# Antibody Fv design review: thioredoxin from Nonlabens

Target, Nonlabens thioredoxin (residues unprefixed): MSKFGELINTEKPVLLSFFTEWNEESQSMQDILKNVAATLGDQAKVIKINVDKNVELSNALRIKTLPTFILYKSGEMMWRQSGIQDGNALVTLLQQYS

Starting Fv (heavy chain H:, light chain L:, each numbered sequentially): VH: QVQLKESGPGLVAPSQSLSITCTVSGFSLTSYHVHWVRQPPGKGLEWLGVIFRRGKTYYNSALMSRLSINRDNSKSQVFLKLNSLQTDDTAIYYCARTLGRDSGEMAYWGQGTLVTVSA VL: DIQMTQSPASLSASVGETVTITCRASENIGRILAWYQHKQGKSPQLLVYNANTLAEGVPSRFSGSGSGTQFSLKINSLQPEDFGSYYCQHPGPSSNTFGGGTKLEIK

All structures and outcomes here are computed predictions, and real binding may differ.

## Trial 1

H:R53H + L:P93D, in CDR-H2 and CDR-L3, is far inferior to the starting design by the score. In the start, H:R53 forms a salt bridge with E25 and L:P93 rests against E21 and W22. The variant cannot be placed reliably. Losing a positive charge near one glutamate and adding a negative charge near another are both plausible causes.

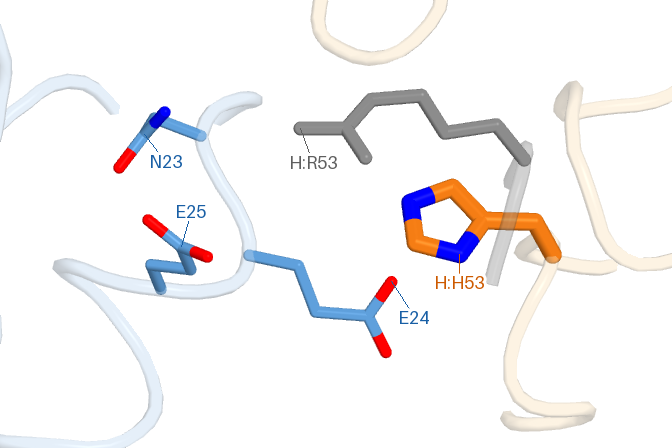
H:R53H, with the old side chain in gray, the new one in orange and target residues N23, E24 and E25 in blue. In every panel, a dashed line is a polar contact in that particular model; the discussion ignores those that don't recur across predictions.

## Trial 2

H:F52V + H:D102E + H:G104T, across CDR-H2 and CDR-H3, is expected to hurt badly. Beforehand, H:F52 lies against W22 and E24, H:D102 hydrogen-bonds to N23, and H:G104 grazes W22. The new pose is uncertain, but valine may be too short to replace the ring, and glutamate keeps a negative charge near E25.

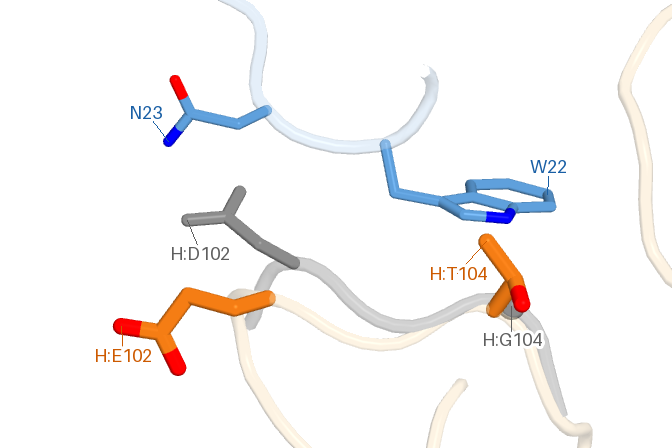
H:D102E + H:G104T near W22 and N23, with the variant overlaid on the earlier pose.

## Trial 3

L:I32P + L:P91L, in CDR-L1 and CDR-L3, is expected to help and becomes the current lead. L:P32 contacts D52 as isoleucine does. L:L91 keeps the backbone hydrogen bond to W22 and adds packing against it. Extra nonpolar contact with the tryptophan may explain the gain, though neither replacement is tested alone.

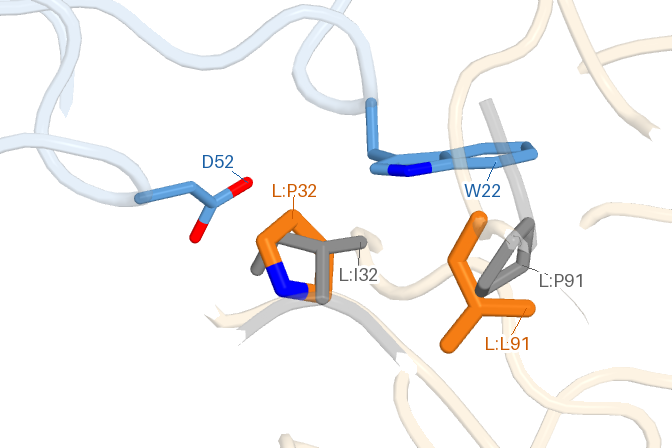
L:P91L + L:I32P with W22 and D52.

## Trial 4

The score puts H:R53E + H:D102V + L:G92E far below the current lead. The replacements remove the arginine that pairs with E25 and the aspartate that bonds to N23, and put an acid near E21. No dependable pose emerges; two new glutamates probably suit this acidic patch poorly.

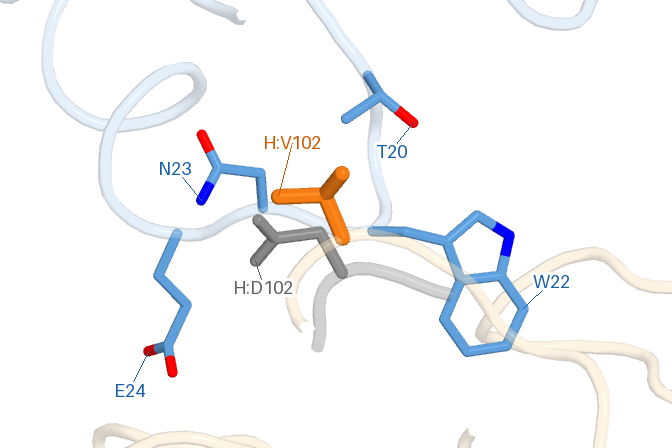
H:D102V among T20, W22, N23 and E24.

## Trial 5

H:S103T + L:L91R, in the two CDR3 loops, is inferior by the score. H:T103 only brushes W22, like the serine, and L:R91 retains both the backbone hydrogen bond and the packing with W22. The contacts do not explain the loss.

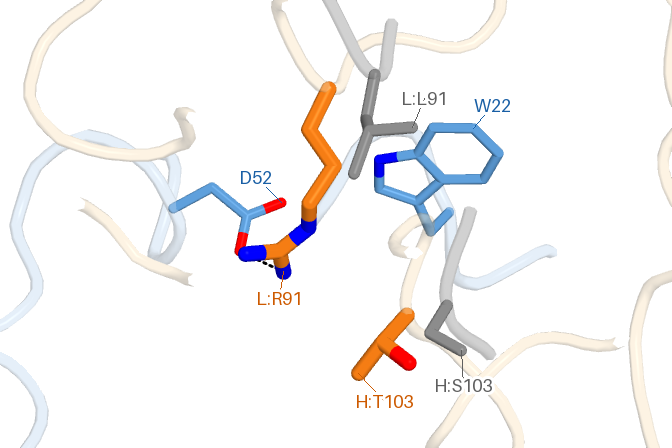
L:L91R + H:S103T with W22 and D52.

## Trial 6

L:P32F + L:P93N is expected to hurt greatly. In the current lead, L:P32 meets D52 and L:P93 meets E21 and W22. The variant has no trustworthy placement, so crowding by phenylalanine and a looser CDR-L3 without its proline remain only possibilities.

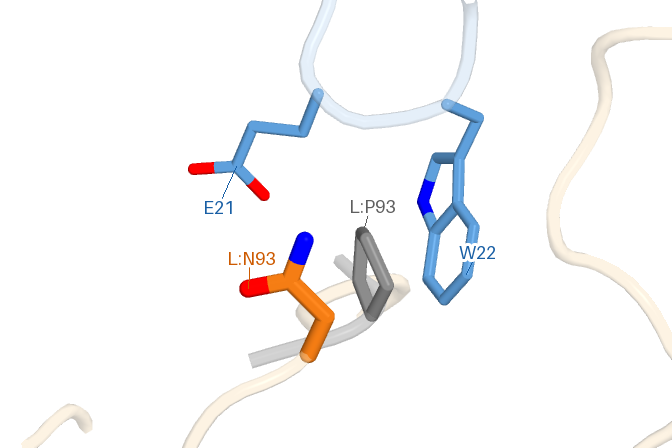
L:P93N beside E21 and W22.

## Trial 7

H:R54L + H:D102Y + L:G30Y is superior by the score, and all three replacements carry forward. In CDR-H2, H:L54 gives up a salt bridge with E25 but keeps its backbone hydrogen bond to E24 and its packing against both glutamates. H:Y102 trades the hydrogen bond to N23 for one to the L66 backbone and lies along N23, T65 and L66. In CDR-L1, L:Y30 rests on K53, which glycine hardly reaches.

Elsewhere, H:R53 gains a hydrogen bond to N23 and H:K56 engages E24 and Q27, while L:L91 loses its packing against W22. A wider contact surface and less charge repulsion near E25 may both contribute.

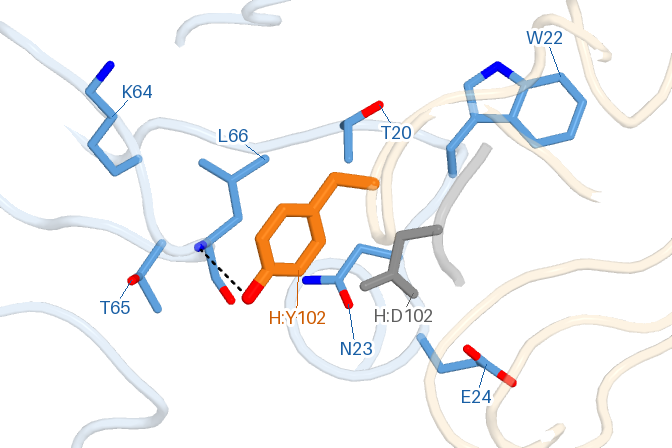
H:D102Y with W22, N23, K64, T65 and L66.

## Trial 8

H:F52I + H:Y102R + H:S103G is far inferior by the score. It removes two rings, one against W22 and E24 and one spanning N23 to L66, along with a serine that makes little contact. Lost packing is a reasonable inference, although the new arrangement is too uncertain to inspect.

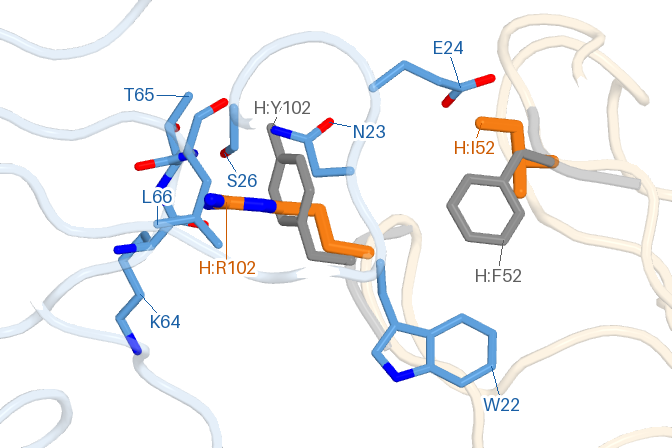
H:Y102R + H:F52I near W22, N23, E24, T65 and L66, with the variant overlaid on the earlier pose.

## Trial 9

H:F52L + H:R53Y + H:Y58L, all in CDR-H2, is expected to hurt. H:L52 preserves the contacts with W22 and E24. H:Y53 hydrogen-bonds to N23, E24 and E25 but cannot form the salt bridge. Q27 loses its hydrogen bonds from both H:Y58 and H:K56. The new polar contacts apparently fail to offset these losses.

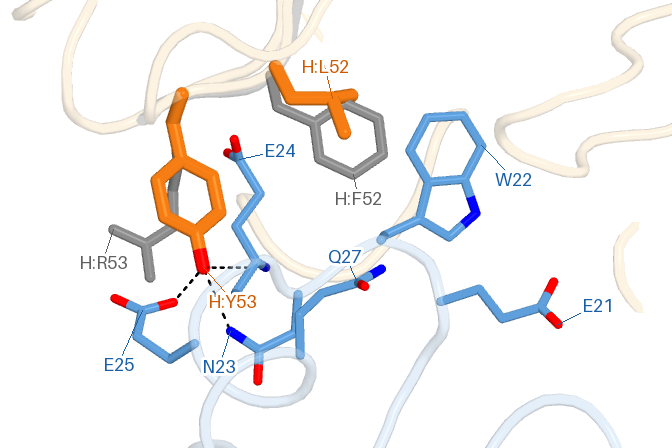
H:R53Y + H:F52L with W22, N23, E24, E25 and Q27.

## Trial 10

With H:F52Y + L:Y30W + L:G92K, the design is much inferior by the score. H:Y52 keeps its packing and adds a hydrogen bond to the E21 backbone, L:W30 still meets K53, and L:K92 only skims E21 and W22. However, the hydrogen bonds from H:Y58 to Q27 and from L:L91 to W22 disappear, suggesting that the larger side chains disturb the surrounding fit.

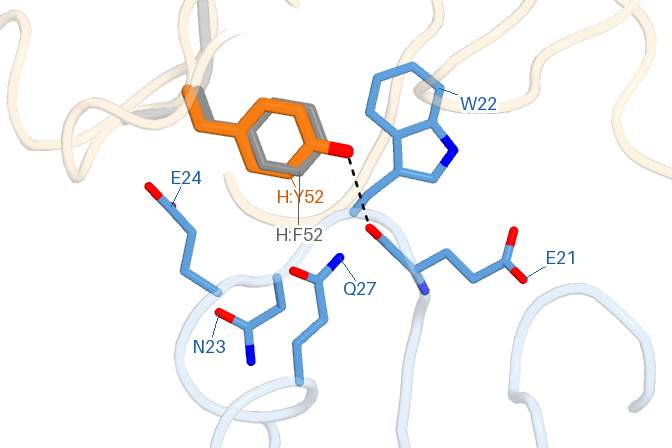
H:F52Y with E21, W22, N23, E24 and Q27.

## Trial 11

H:Y102P + L:P93F is expected to hurt severely. Proline cannot reproduce the tyrosine's reach to T65 and L66, and phenylalanine puts a bulky ring where a compact one meets E21 and W22. Both replacements may also reshape their CDR3 loops, but there is no reliable pose to confirm this.

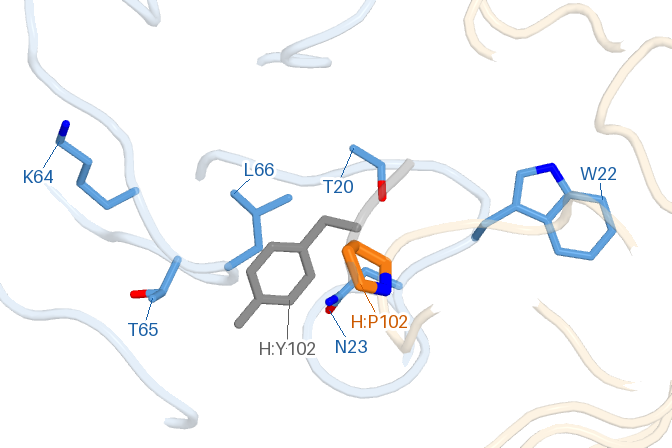
H:Y102P near W22, N23, T65 and L66.

## Trial 12

By the score, H:F52Y + H:Y102F is far inferior. The pair adds a hydroxyl to the ring beside W22 and E24 and removes the one that bonds to the L66 backbone. The variant's placement is unresolved. H:F52Y also appears in trial 10, so the missing hydroxyl cannot take the blame alone.

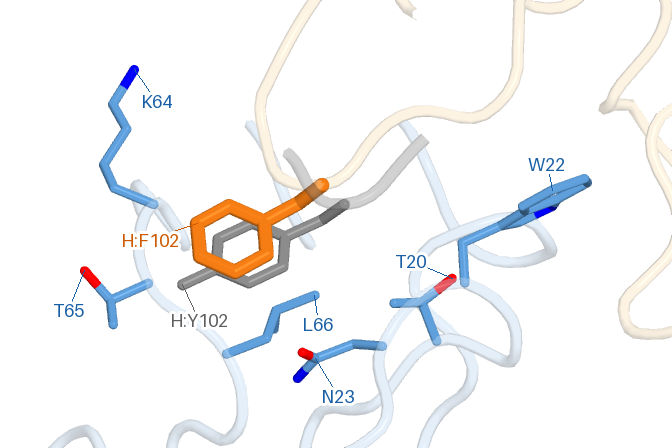
H:Y102F near N23, T65 and L66, with the variant overlaid on the earlier pose.

## Trial 13

H:L54V + H:Y102F + L:L91T is expected to hurt substantially. The two leucines make backbone hydrogen bonds, H:L54 to E24 and L:L91 to W22, and the beta-branched replacements might shift those backbones. The tyrosine hydroxyl is again absent. Without a credible pose, these explanations stay tentative.

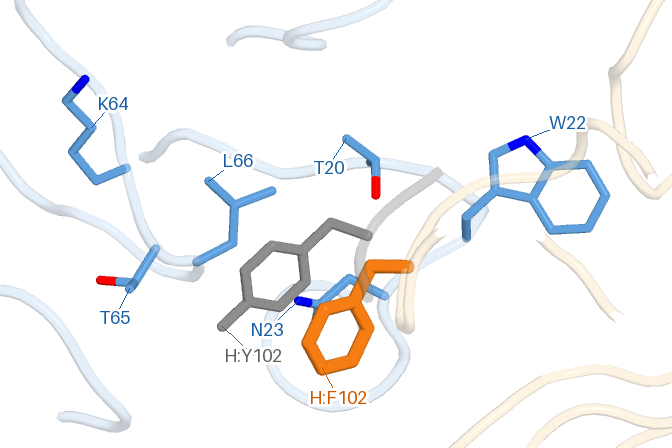
H:Y102F with T20, W22, N23, K64, T65 and L66.

## Trial 14

H:L54N + L:R31G is far inferior to the current lead by the score. Asparagine replaces the leucine lying against E24 and E25, and glycine removes the CDR-L1 salt bridge with E56. Weakening two separate parts of the interface may be why the prediction settles on no clear pose.

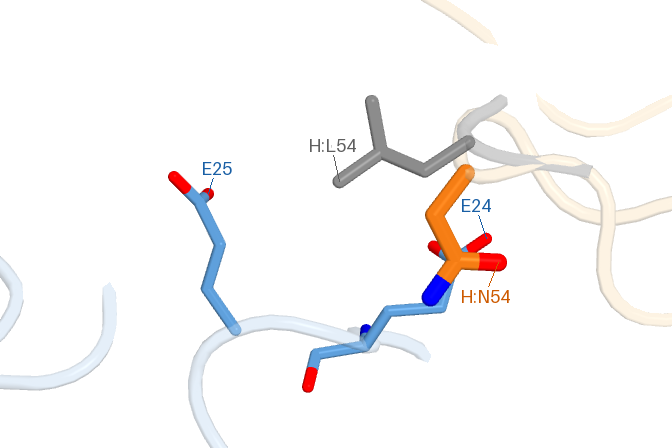
H:L54N beside E24 and E25, with the variant overlaid on the earlier pose.

## Trial 15

H:H33F + H:Y102D + L:G92F is expected to hurt. In CDR-H1, H:F33 still touches W22 but lacks the histidine's hydrogen bond to its backbone. H:D102 regains the bond to N23, abandons T65 and L66, and returns a negative charge near E25. L:F92 adds contact with E21, while CDR-H2 contacts along N23 to E25 rearrange. The losses seem to outweigh the added packing.

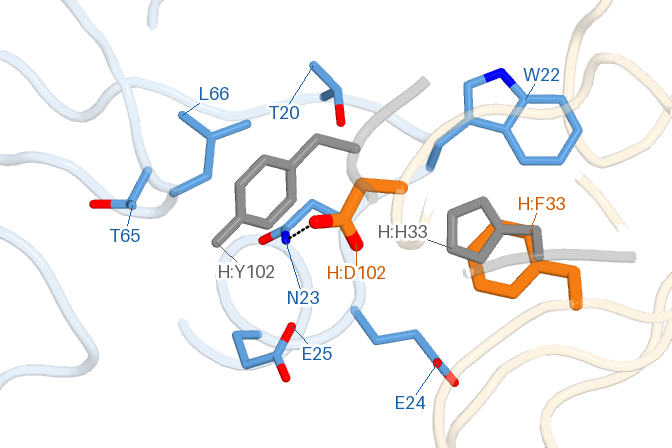
H:Y102D + H:H33F with W22, N23, E25, T65 and L66.

## Trial 16

H:H35Q + L:R31S is about level by the score, and the current lead stays. In CDR-H1, H:Q35 sits against W22 as histidine does. L:S31 exchanges the salt bridge with E56 for a hydrogen bond to the D52 backbone. That salt bridge therefore looks replaceable, at least in this pairing.

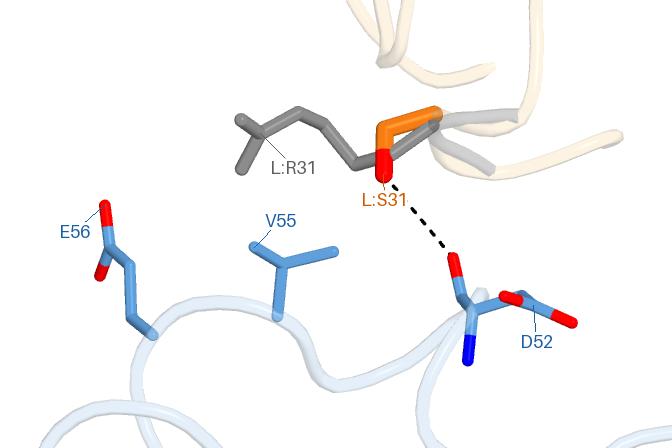
L:R31S with D52, V55 and E56.

## Trial 17

H:H33I + L:P32Y + L:G92M is inferior by the score. L:Y32 gains packing against D52 and a hydrogen bond to N50, and L:M92 reaches E21. H:I33 keeps contact with W22 but cannot bond to its backbone. The links from H:K56 to Q27, L:R31 to E56 and L:L91 to W22 also vanish, so the new contacts appear to cost more than they return.

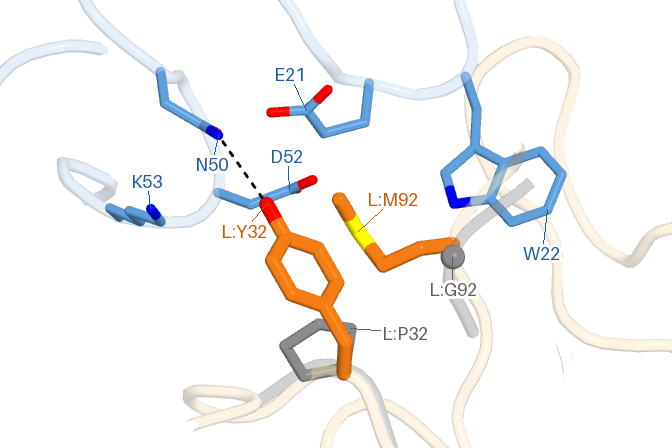
L:P32Y + L:G92M near E21, W22, N50, D52 and K53, with the earlier binder overlaid on the new pose.

## Trial 18

H:F52L + L:P32I is expected to help and becomes the current lead. H:L52 contacts W22 and E24 as phenylalanine does, while the restored L:I32 packs against D52, which proline by now scarcely reaches. Either replacement may supply the gain. The result suggests that the loss in trial 9 comes from the replacements accompanying H:F52L.

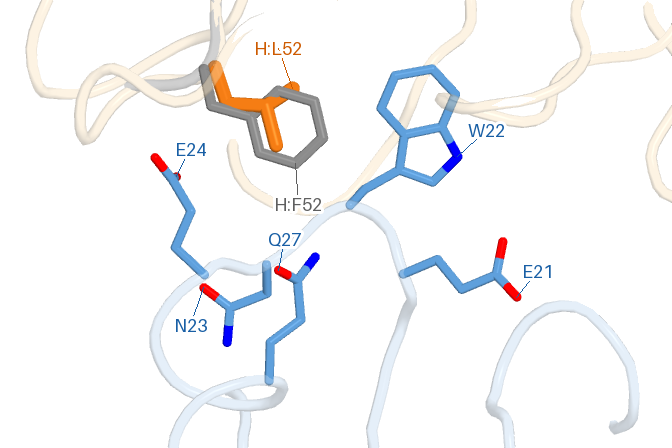
H:F52L with E21, W22, N23, E24 and Q27.

## Final design

The trial 18 design is the best overall, far superior to the start by the score, and its interface is predicted with confidence. It carries H:F52L + H:R54L + H:D102Y + L:G30Y + L:P91L.

Final sequence: VH: QVQLKESGPGLVAPSQSLSITCTVSGFSLTSYHVHWVRQPPGKGLEWLGVILRLGKTYYNSALMSRLSINRDNSKSQVFLKLNSLQTDDTAIYYCARTLGRYSGEMAYWGQGTLVTVSA VL: DIQMTQSPASLSASVGETVTITCRASENIYRILAWYQHKQGKSPQLLVYNANTLAEGVPSRFSGSGSGTQFSLKINSLQPEDFGSYYCQHLGPSSNTFGGGTKLEIK

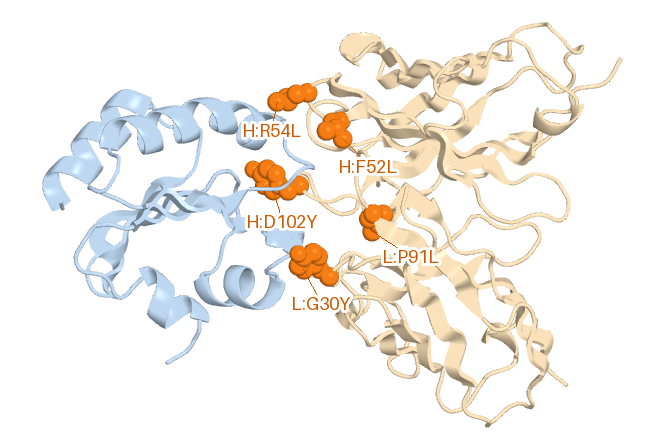
The final complex, with the target in pale blue, the binder in pale orange and side chains that differ from the start as orange spheres.

## What this target wants

The predictions favor a binder that surrounds W22, using H:H33, H:H35, H:V50, H:L52 and L:P93. Histidine at H:33 offers a hydrogen bond as well as packing, H:35 appears to tolerate glutamine, and H:52 suits leucine or phenylalanine. Next to this pocket, they favor arginine at H:53 for E25, leucine at H:54, backbone hydrogen bonds from H:54 through H:56 to E24, and a polar partner for Q27.

At the edges, the favored residues are tyrosine at H:102, reaching T65 and the L66 backbone, tyrosine at L:30 against K53, arginine or serine at L:31, and isoleucine at L:32 against D52.

The predictions disfavor combinations that add acids near E21 or E25, put tyrosine or a beta-branched residue at H:52, enlarge L:G92, or replace H:H33, H:R53, H:Y102 or L:P93. Every trial combines replacements, so each single-position preference remains an inference.